# Minibinder variants against a blue copper domain

The target was a blue (type 1) copper domain-containing protein from Pseudomonadota: MGGRPDGSKVWFDPYGLLIRPGQTVRWTNEDKSNSHTATAYAPEIYDHPRRIPDGAEPFDSDYLLPGETFEVTLDVPGVYDYYCIPHELSGMVGRIIVADPGQTDFTGYPEDGLDQVILDGFPPIAEILKQGSVRKEG

The starting design was a 76-residue minibinder: GLPDNEVEVRLSNGMRVVVYSEGRSPNLPFKFRGRDREFDFSSFLDAVASPLWRSLSKRDKYKISLAYQELMRRLQ

Modelled complex:
Amino acid sequence: MGGRPDGSKVWFDPYGLLIRPGQTVRWTNEDKSNSHTATAYAPEIYDHPRRIPDGAEPFDSDYLLPGETFEVTLDVPGVYDYYCIPHELSGMVGRIIVADPGQTDFTGYPEDGLDQVILDGFPPIAEILKQGSVRKEG
Amino acid sequence: GLPDNEVEVRLSNGMRVVVYSEGRSPNLPFKFRGRDREFDFSSFLDAVASPLWRSLSKRDKYKISLAYQELMRRLQ
């Protein structure tokens, strides 16, 4: 997790990640000037649209201070969209694909109910499957 | 344009919180304060690190985060 001191630019890095079922993802807030969250798109969490697989548990790191970490282990194959609560409308979003070996049949979620800045922030599914890890700008 | 440099939210504990920006410099952190009591934090991070933040419900934290996002949108 990163950002500028005035909050004008904030990000997950990588913001696209390919993992296998049962792998653990760790977020570390390395942004010394901001607090961030890693929060799944789910109706159970602030009435957001469901953008995680059916049967998957939604996750929410709560507000992480600089240096704090949050981990989740994801077992259900599918696409997991997530965001930073205070920075969602700044486009601070991310995507994890949990895939069995050789699995490539993933589809995106309906886009209704989300602002374009959010939708534009997600890395394409194909990019994640191709690269395994997608980072914003070199 | 007529954007306010302040956004007010009312919390479930009866507190009113005003999120505001000082001046127009993009390099300054955002601040917010309670309308009935002064909690003048120099940044969102300082607010989150405070004992006040620890006392808030998740919903009230979310309300403040929405106000912060609205102010950020107005300043960009």
């Amino acid at each position: 997790m990163g950002g500028r001191p005035d909050g004008s630019k904030v990000w997950f890095d990588p913001y696209g990640l390919l993992i296998r079922p049962g792998q653990t993802v760790r977020w570390t807030n390395e942004d010394k000037s901001n607090s961030h969250t890693a929060t799944a798109y789910a109706p159970e969490i602030y009435d957001h649209p469901r953008r995680i697989p059916d049967g998957a548990e939604p996750f929410d790191s709560d507000y992480l201070l600089p240096g704090e970490t949050f981990e989740v282990t994801l077992d259900v194959p599918g696409v997991y969209d997530y965001y930073c609560i205070p920075h969602e409308l700044s486009g601070m979003v991310g995507r994890i694909i949990v895939a069995d070996p050789g699995q490539t049949d993933f589809t995106g979620y309906p886009e209704d109910g989300l602002d374009q800045v959010i939708l534009d922030g997600f890395p394409p599914i194909a990019e994640i499957l191709k690269q395994g890890s997608v980072r914003k700008e070199g | 344009g007529l954007p306010d440099n302040e956004v007010e939210v009312r919390l479930s504990n009866g507190m009113r919180v005003v999120v505001y920006s000082e001046g127009r410099s993009p390099n300054l952190p955002f601040k917010f304060r309670g309308r009935d009591r002064e909690f003048d934090f120099s940044s969102f991070l300082d607010a989150v690190a405070s004992p006040l933040w620890r006392s808030l419900s998740k919903r009230d934290k979310y309300k403040i985060s929405l106000a912060y996002q609205e102010l950020m949108r107005r300043l960009q």

The site consisted mostly of target loops. Binder helix 1 lay against the target's Ser33 to Ser35, Leu65 and Pro66, while helix 3 ran from target Tyr46 and Asp62 past Ile85 and Pro86 to Leu89. All three binder helices met target Tyr63.

Every structure and binding effect described here was predicted by computation, not measured. Each variant was made from, and compared with, the best design so far, called the parent sequence.

## The helices around target Tyr63

The first variant had valine in place of Ala49, which touched target Leu65 from helix 1, and isoleucine in place of Tyr62, which rested on target Tyr46 and Ile85 from helix 3. Predicted affinity fell sharply, and no reliable bound structure emerged. Isoleucine may have covered that patch less well than an aromatic ring, though the valine could also have contributed.

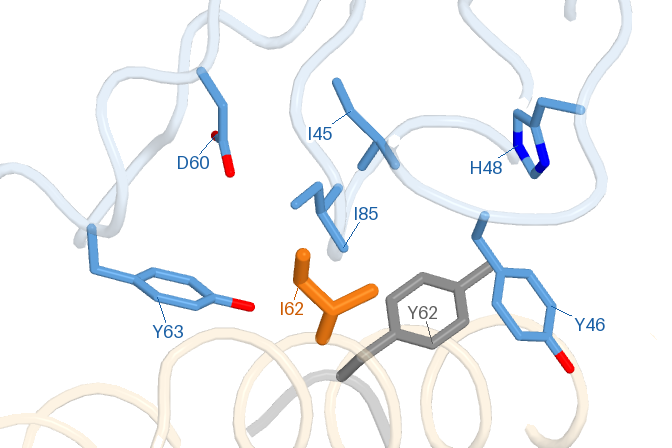
Isoleucine in place of binder Tyr62 near target Tyr46 and Ile85, with the old side chain gray, the new one orange and target residues blue. Only one of the repeated predictions is pictured each time, with dashes for its possible hydrogen bonds; a bond that most other predictions lack is treated as absent in the text.

Next came valine in place of Lys58, aspartate in place of Lys61 and asparagine in place of Ser65, all in helix 3. Lys58 had a backbone hydrogen bond with target Tyr46, Lys61 a salt bridge to target Asp62, and Ser65 a hydrogen bond to target Tyr63. Modelled binding dropped steeply, leaving the pose uncertain. Removing both lysines and adding a carboxylate beside an acidic target loop probably hurt.

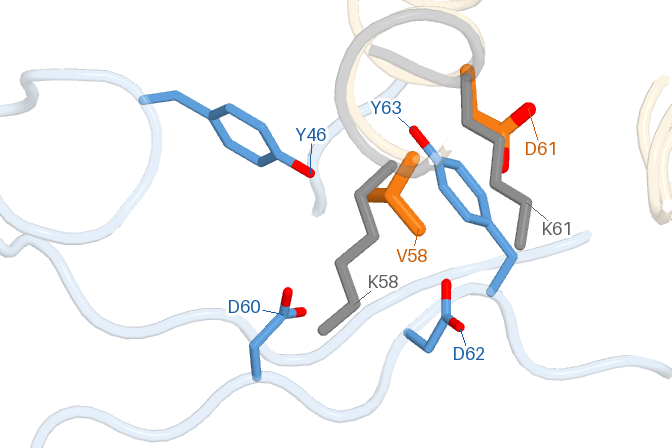
Valine in place of Lys58 and aspartate in place of Lys61, overlaid on the earlier pose near target Tyr46, Asp60 and Asp62.

Another variant combined alanine in place of Val9, lysine in place of Pro26, alanine in place of Ser65 and leucine in place of Met72. Val9, in strand 1, had no lasting contact; loop residue Pro26 grazed target Asp6, and Met72 in helix 3 grazed target Gly7. Ser65 met target Tyr63 and Pro86. This variant was predicted to engage the target more strongly and became the parent sequence. Ala65 packed against both rings, Phe44 gained contact with target Ser35, and Lys26 and Leu72 touched only lightly. The serine's hydrogen bond was apparently dispensable, although no single replacement could be credited.

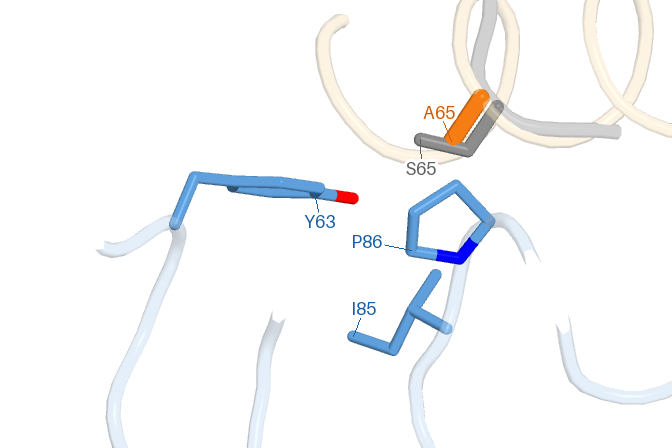
Alanine in place of Ser65, beside target Tyr63, Ile85 and Pro86.

## The rim and the supporting scaffold

Lysine in place of Ser21 and phenylalanine in place of Asn27, both in loops, came with glutamine in place of Arg73 in helix 3. Of the old residues, only Asn27 reached the target, brushing Pro5 and Asp6. The computed interaction benefited, and all three were kept. Phe27 settled on target Pro5, while Gln73 packed on target Leu89 and hydrogen-bonded to its backbone and to target Ser90. Either addition could have explained the gain, since aromatic rings pack well on proline and amides suit polar edges.

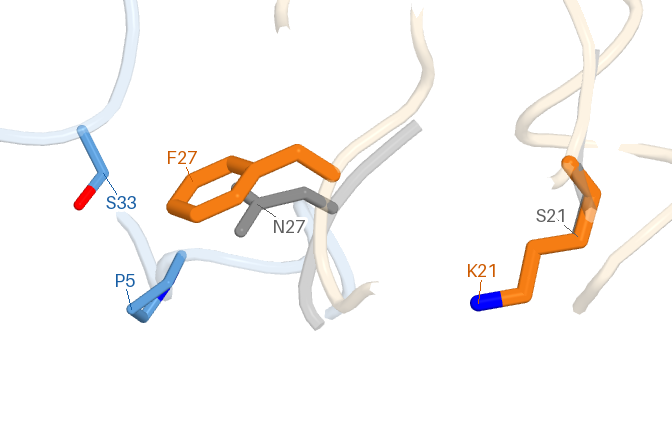
Phenylalanine in place of Asn27 and lysine in place of Ser21, with target Pro5 and Ser33.

Isoleucine in place of Val18 (strand 2) and threonine in place of Ser55 (helix 2) changed positions without stable target contacts. Predicted association was about on par with the parent sequence, which was retained. Neither conservative replacement engaged the target.

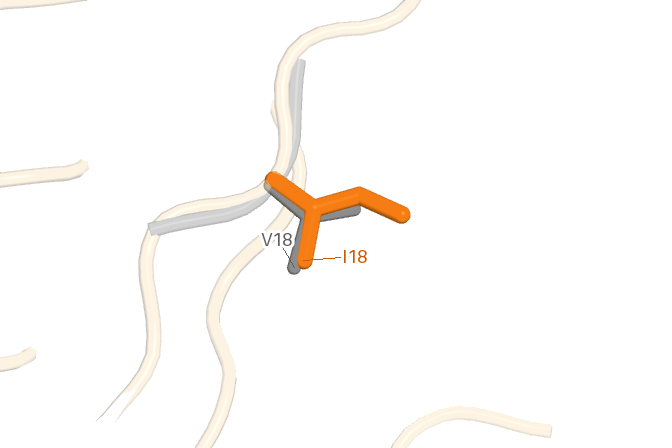
Isoleucine in place of Val18, with no target residue close enough to draw.

Lysine in place of Glu22 (a loop) and serine in place of Pro29 (strand 3) also altered residues off the interface. Predicted affinity improved, and both were carried forward. Neither new residue made a lasting contact, so the contacts left the gain unexplained.

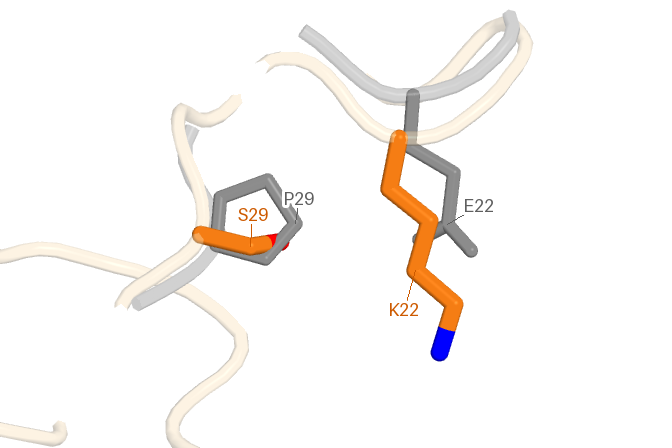
Lysine in place of Glu22 and serine in place of Pro29, with no target residue in range.

## The central packing surface

Threonine in place of Tyr62 was paired with tryptophan in place of Tyr68. The first tyrosine covered target Tyr46 and Ile85; the second, further along helix 3, lay on target Pro86. Binding dropped heavily in the model, with no dependable pose. Threonine may have left a gap, or tryptophan may have crowded the proline.

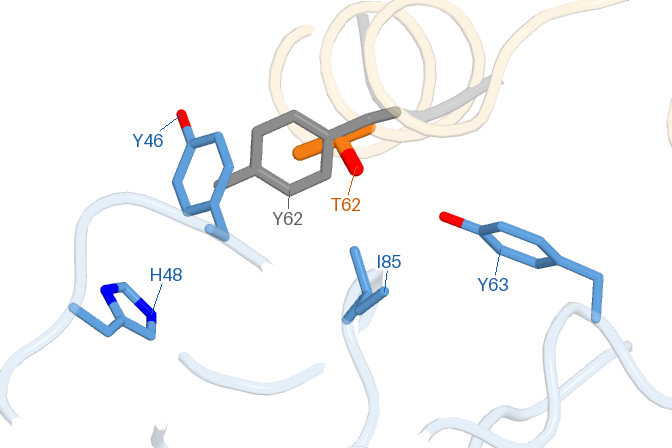
Threonine in place of Tyr62, near target Tyr46, His48, Tyr63 and Ile85.

The next variant carried leucine in place of Phe44, methionine in place of Val48, glutamate in place of Lys61 and methionine in place of Ala65. In helix 1, Phe44 touched target Ser35, Tyr63 and Pro86, and Val48 touched target Ser35 and Leu65. Lys61 paired with target Asp62, and Ala65 sat against target Tyr63 and Pro86. The variant was predicted to bind far less strongly and could not be placed reliably. Charge repulsion and disrupted packing were both plausible causes.

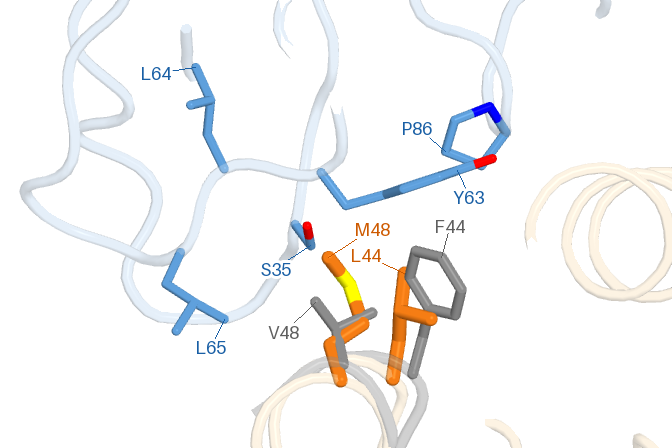
Leucine in place of Phe44 and methionine in place of Val48, overlaid on the earlier pose near target Ser35, Tyr63, Leu65 and Pro86.

Alanine in place of Leu45, phenylalanine in place of Val48 and tyrosine in place of Leu72 followed. Leu45 had covered target Ser33, Asn34 and Pro66, Val48 target Ser35 and Leu65, and Leu72 target Gly7. The modelled interaction suffered badly, yielding no trustworthy complex. Shrinking one helix 1 side chain while enlarging its neighbour may have spoiled the fit.

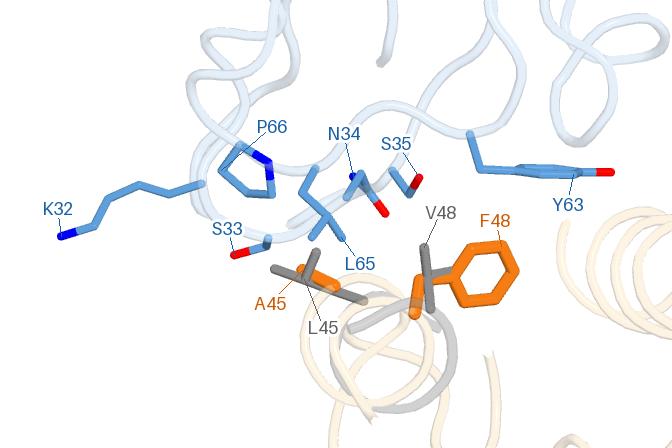
Alanine in place of Leu45 and phenylalanine in place of Val48, beside target Ser33 to Ser35, Leu65 and Pro66.

## Helix 3 and its neighbours

Proline in place of Leu72 and arginine in place of Gln73 changed the residues facing target Gly7 and target Leu89 and Ser90, respectively. Predicted association was disfavored relative to the parent sequence. Pro72 lost steady contact, and Arg73 kept the Leu89 packing without the Ser90 hydrogen bond. Proline may also have distorted the helix.

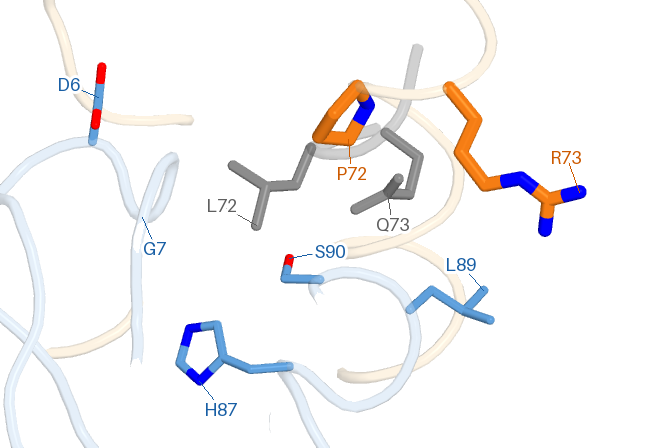
Proline in place of Leu72 and arginine in place of Gln73, near target Gly7, Leu89 and Ser90.

Glutamate in place of Gln69 came with tyrosine in place of Gln76. Gln69 packed on target Pro86 and Leu89 and hydrogen-bonded to the backbone of target Glu88 and Leu89; terminal Gln76 touched target Ser8. Computed affinity was reduced. Glu69 kept those contacts and Tyr76 added target Asp6, but Gln73 traded its Ser90 bond for one to the Leu89 backbone. A negative charge near target Glu88 was one possible cost.

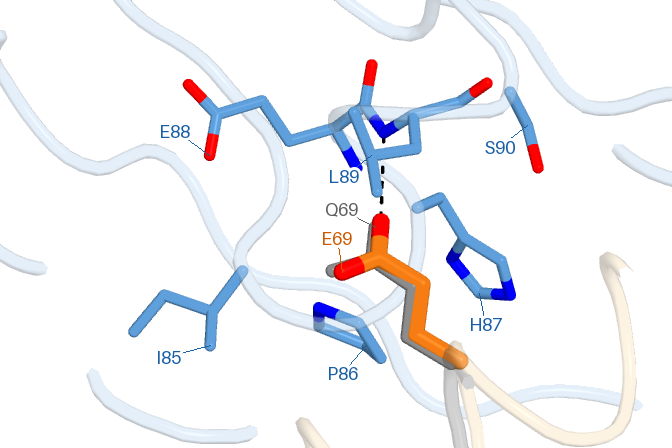
Glutamate in place of Gln69, beside target Pro86, Glu88 and Leu89.

Isoleucine in place of Lys26, threonine in place of Phe44 and methionine in place of Ala65 were tried together. Lys26 skimmed target Pro5 and Asp6, while the other two both met target Tyr63 and Pro86. Predicted binding plunged, and the pose became unreliable. Losing the phenyl ring or overfilling the alanine's space could each have disturbed the centre.

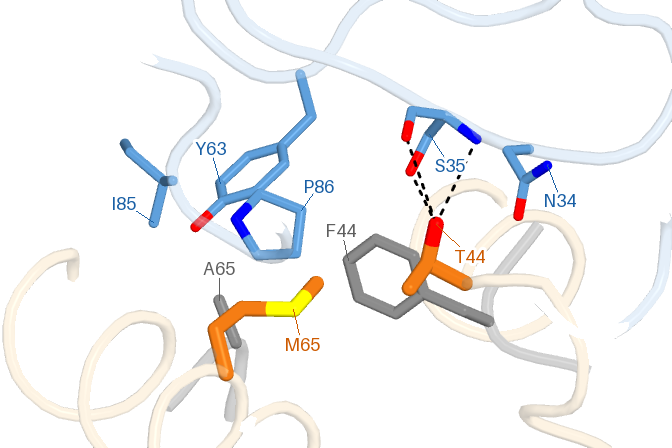
Threonine in place of Phe44 and methionine in place of Ala65, near target Ser35, Tyr63 and Pro86.

Glutamate in place of Lys58, which bonded to target Tyr46, accompanied isoleucine in place of Ala65, which lay against target Tyr63 and Pro86. This variant engaged the target much less strongly in the model, without a credible bound arrangement. Isoleucine may have been too bulky, and glutamate may have been repelled by target Asp60.

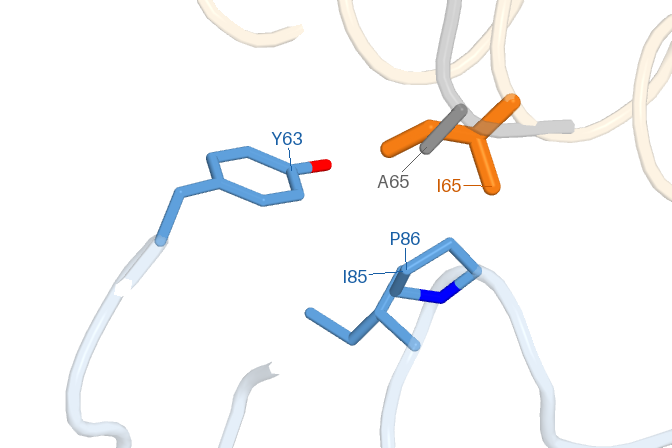
Isoleucine in place of Ala65, beside target Tyr63, Ile85 and Pro86.

Then came arginine in place of Lys61, glutamine in place of Leu72 and arginine in place of Gln73. The old residues met target Asp62 and Tyr63, Gly7, and Leu89 and Ser90, respectively. The predicted interaction suffered. Arg61 preserved the salt bridge and packing, but Gln72 and Arg73 only brushed the target, pointing to the loosened helix end as the likelier cause.

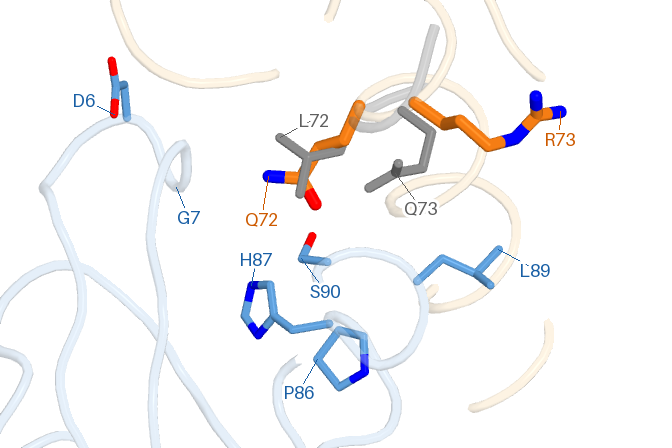
Glutamine in place of Leu72 and arginine in place of Gln73, near target Gly7, Leu89 and Ser90.

Isoleucine in place of Ala49, histidine in place of Gln73 and glycine in place of Gln76 altered the partners of target Leu65, Leu89 and Ser90, and Ser8. Modelled association was less favorable than for the parent sequence. Ile49 still packed on Leu65, but His73 merely grazed Leu89, Gly76 had no stable contact, and binder Lys61 lost its salt bridge. These losses probably added up.

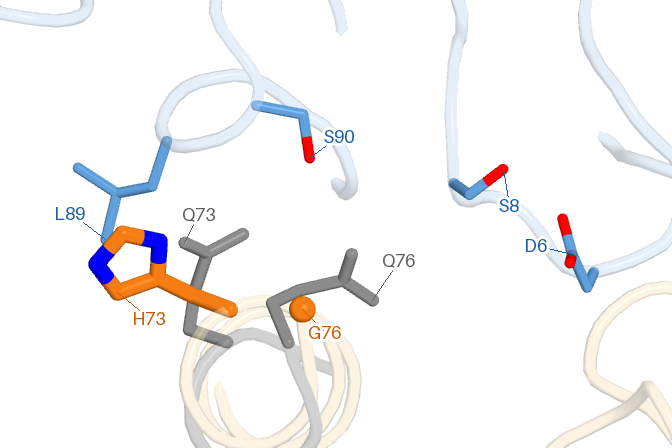
Histidine in place of Gln73 and glycine in place of Gln76, near target Ser8, Leu89 and Ser90.

Another variant had histidine in place of Arg54, glutamate in place of Lys61, phenylalanine in place of Tyr62 and alanine in place of Gln69. Arg54, in helix 2, grazed target Leu65; the others held target Asp62, Tyr46 and Ile85, and the Glu88–Leu89 backbone, respectively. Predicted affinity was greatly reduced, and no convincing pose remained. Reversing the charge at 61 and removing the amide at 69 were the likeliest causes.

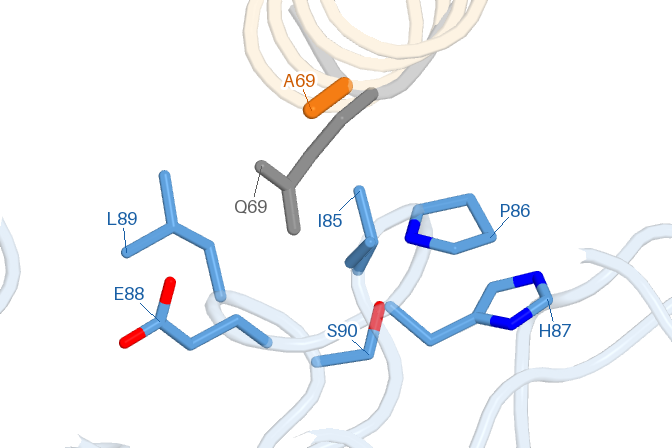
Alanine in place of Gln69, overlaid on the earlier pose near target Pro86, Glu88 and Leu89.

## The scaffold and the loop facing target Pro5

Tyrosine in place of Asp40 (strand 4) and valine in place of Ile64 (helix 3) changed residues with no persistent target contact. Modelled binding rose, and this became the parent sequence. Neither new side chain engaged the target, so any benefit was presumably indirect.

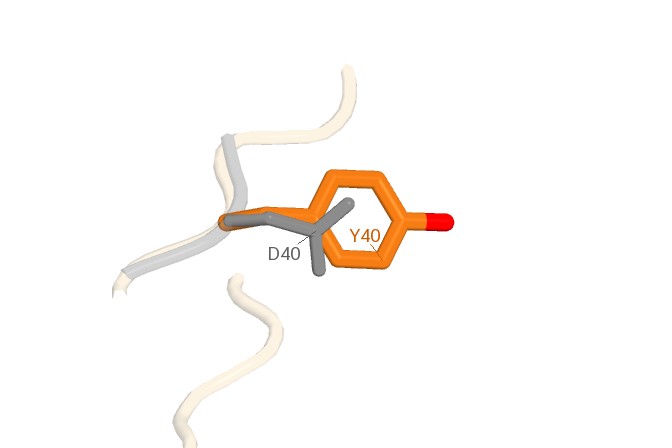
Tyrosine in place of Asp40, with no target residue near enough to show.

Proline in place of Lys26, glutamate in place of Phe27 and proline in place of Ser29 reworked the loop and the adjoining strand. Lys26 had skimmed target Pro5 and Asp6, Phe27 rested on Pro5, and Ser29 lacked steady contact. The variant was predicted to bind less strongly. Pro26 packed on both target residues, but Glu27 hardly reached Pro5. Exchanging a ring for a carboxylate near target Asp6 may have outweighed that added packing.

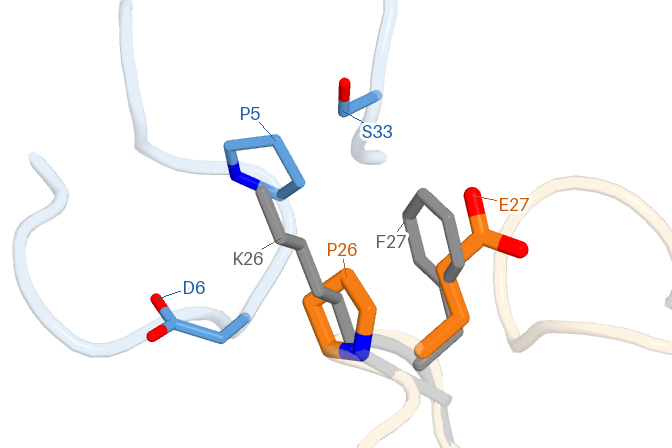
Proline in place of Lys26 and glutamate in place of Phe27, near target Pro5 and Asp6.

## The whole interface

The best design was the variant that introduced Tyr40 and Val64. It also retained Ala9, Lys21, Lys22, Lys26, Phe27, Ser29, Ala65, Leu72 and Gln73, and was predicted to bind far better than the starting design, with a confidently modelled interface.

Final sequence: GLPDNEVEARLSNGMRVVVYKKGRSKFLSFKFRGRDREFYFSSFLDAVASPLWRSLSKRDKYKVALAYQELLQRLQ

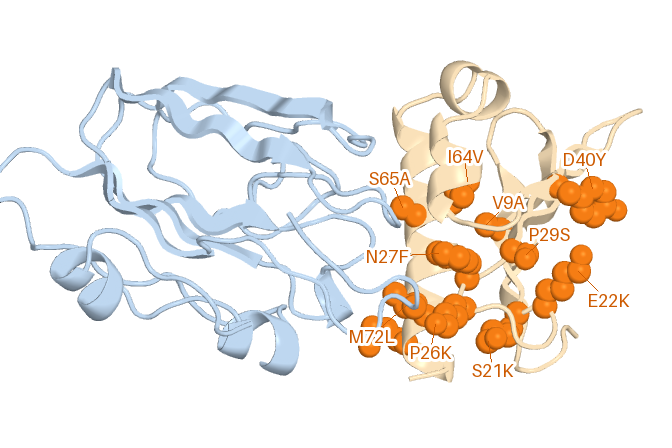
The final complex, with the target pale blue, the binder pale orange and side chains that differ from the start as orange spheres.

Because replacements always came in groups, preferences at single positions remained inferences. The predictions favored a snug nonpolar centre around target Tyr63, Leu65 and Pro86, made of binder Phe44, Leu45, Val48, Ala49, Trp53, Tyr68 and a small residue at 65, with Tyr62 covering target Tyr46 and Ile85. They favored positive side chains at binder positions 58 and 61, which formed salt bridges with target Asp60 and Asp62 in the final model. At the rim, they favored neutral glutamines at 69 and 73 for target Glu88 to Ser90, leucine at 72, and an aromatic ring at 27 on target Pro5.

The features to avoid, as predicted, were acidic residues at binder positions 27, 58, 61 and 69, bulk at 48 or 65, smaller side chains at 44, 45 or 62, and proline within helix 3.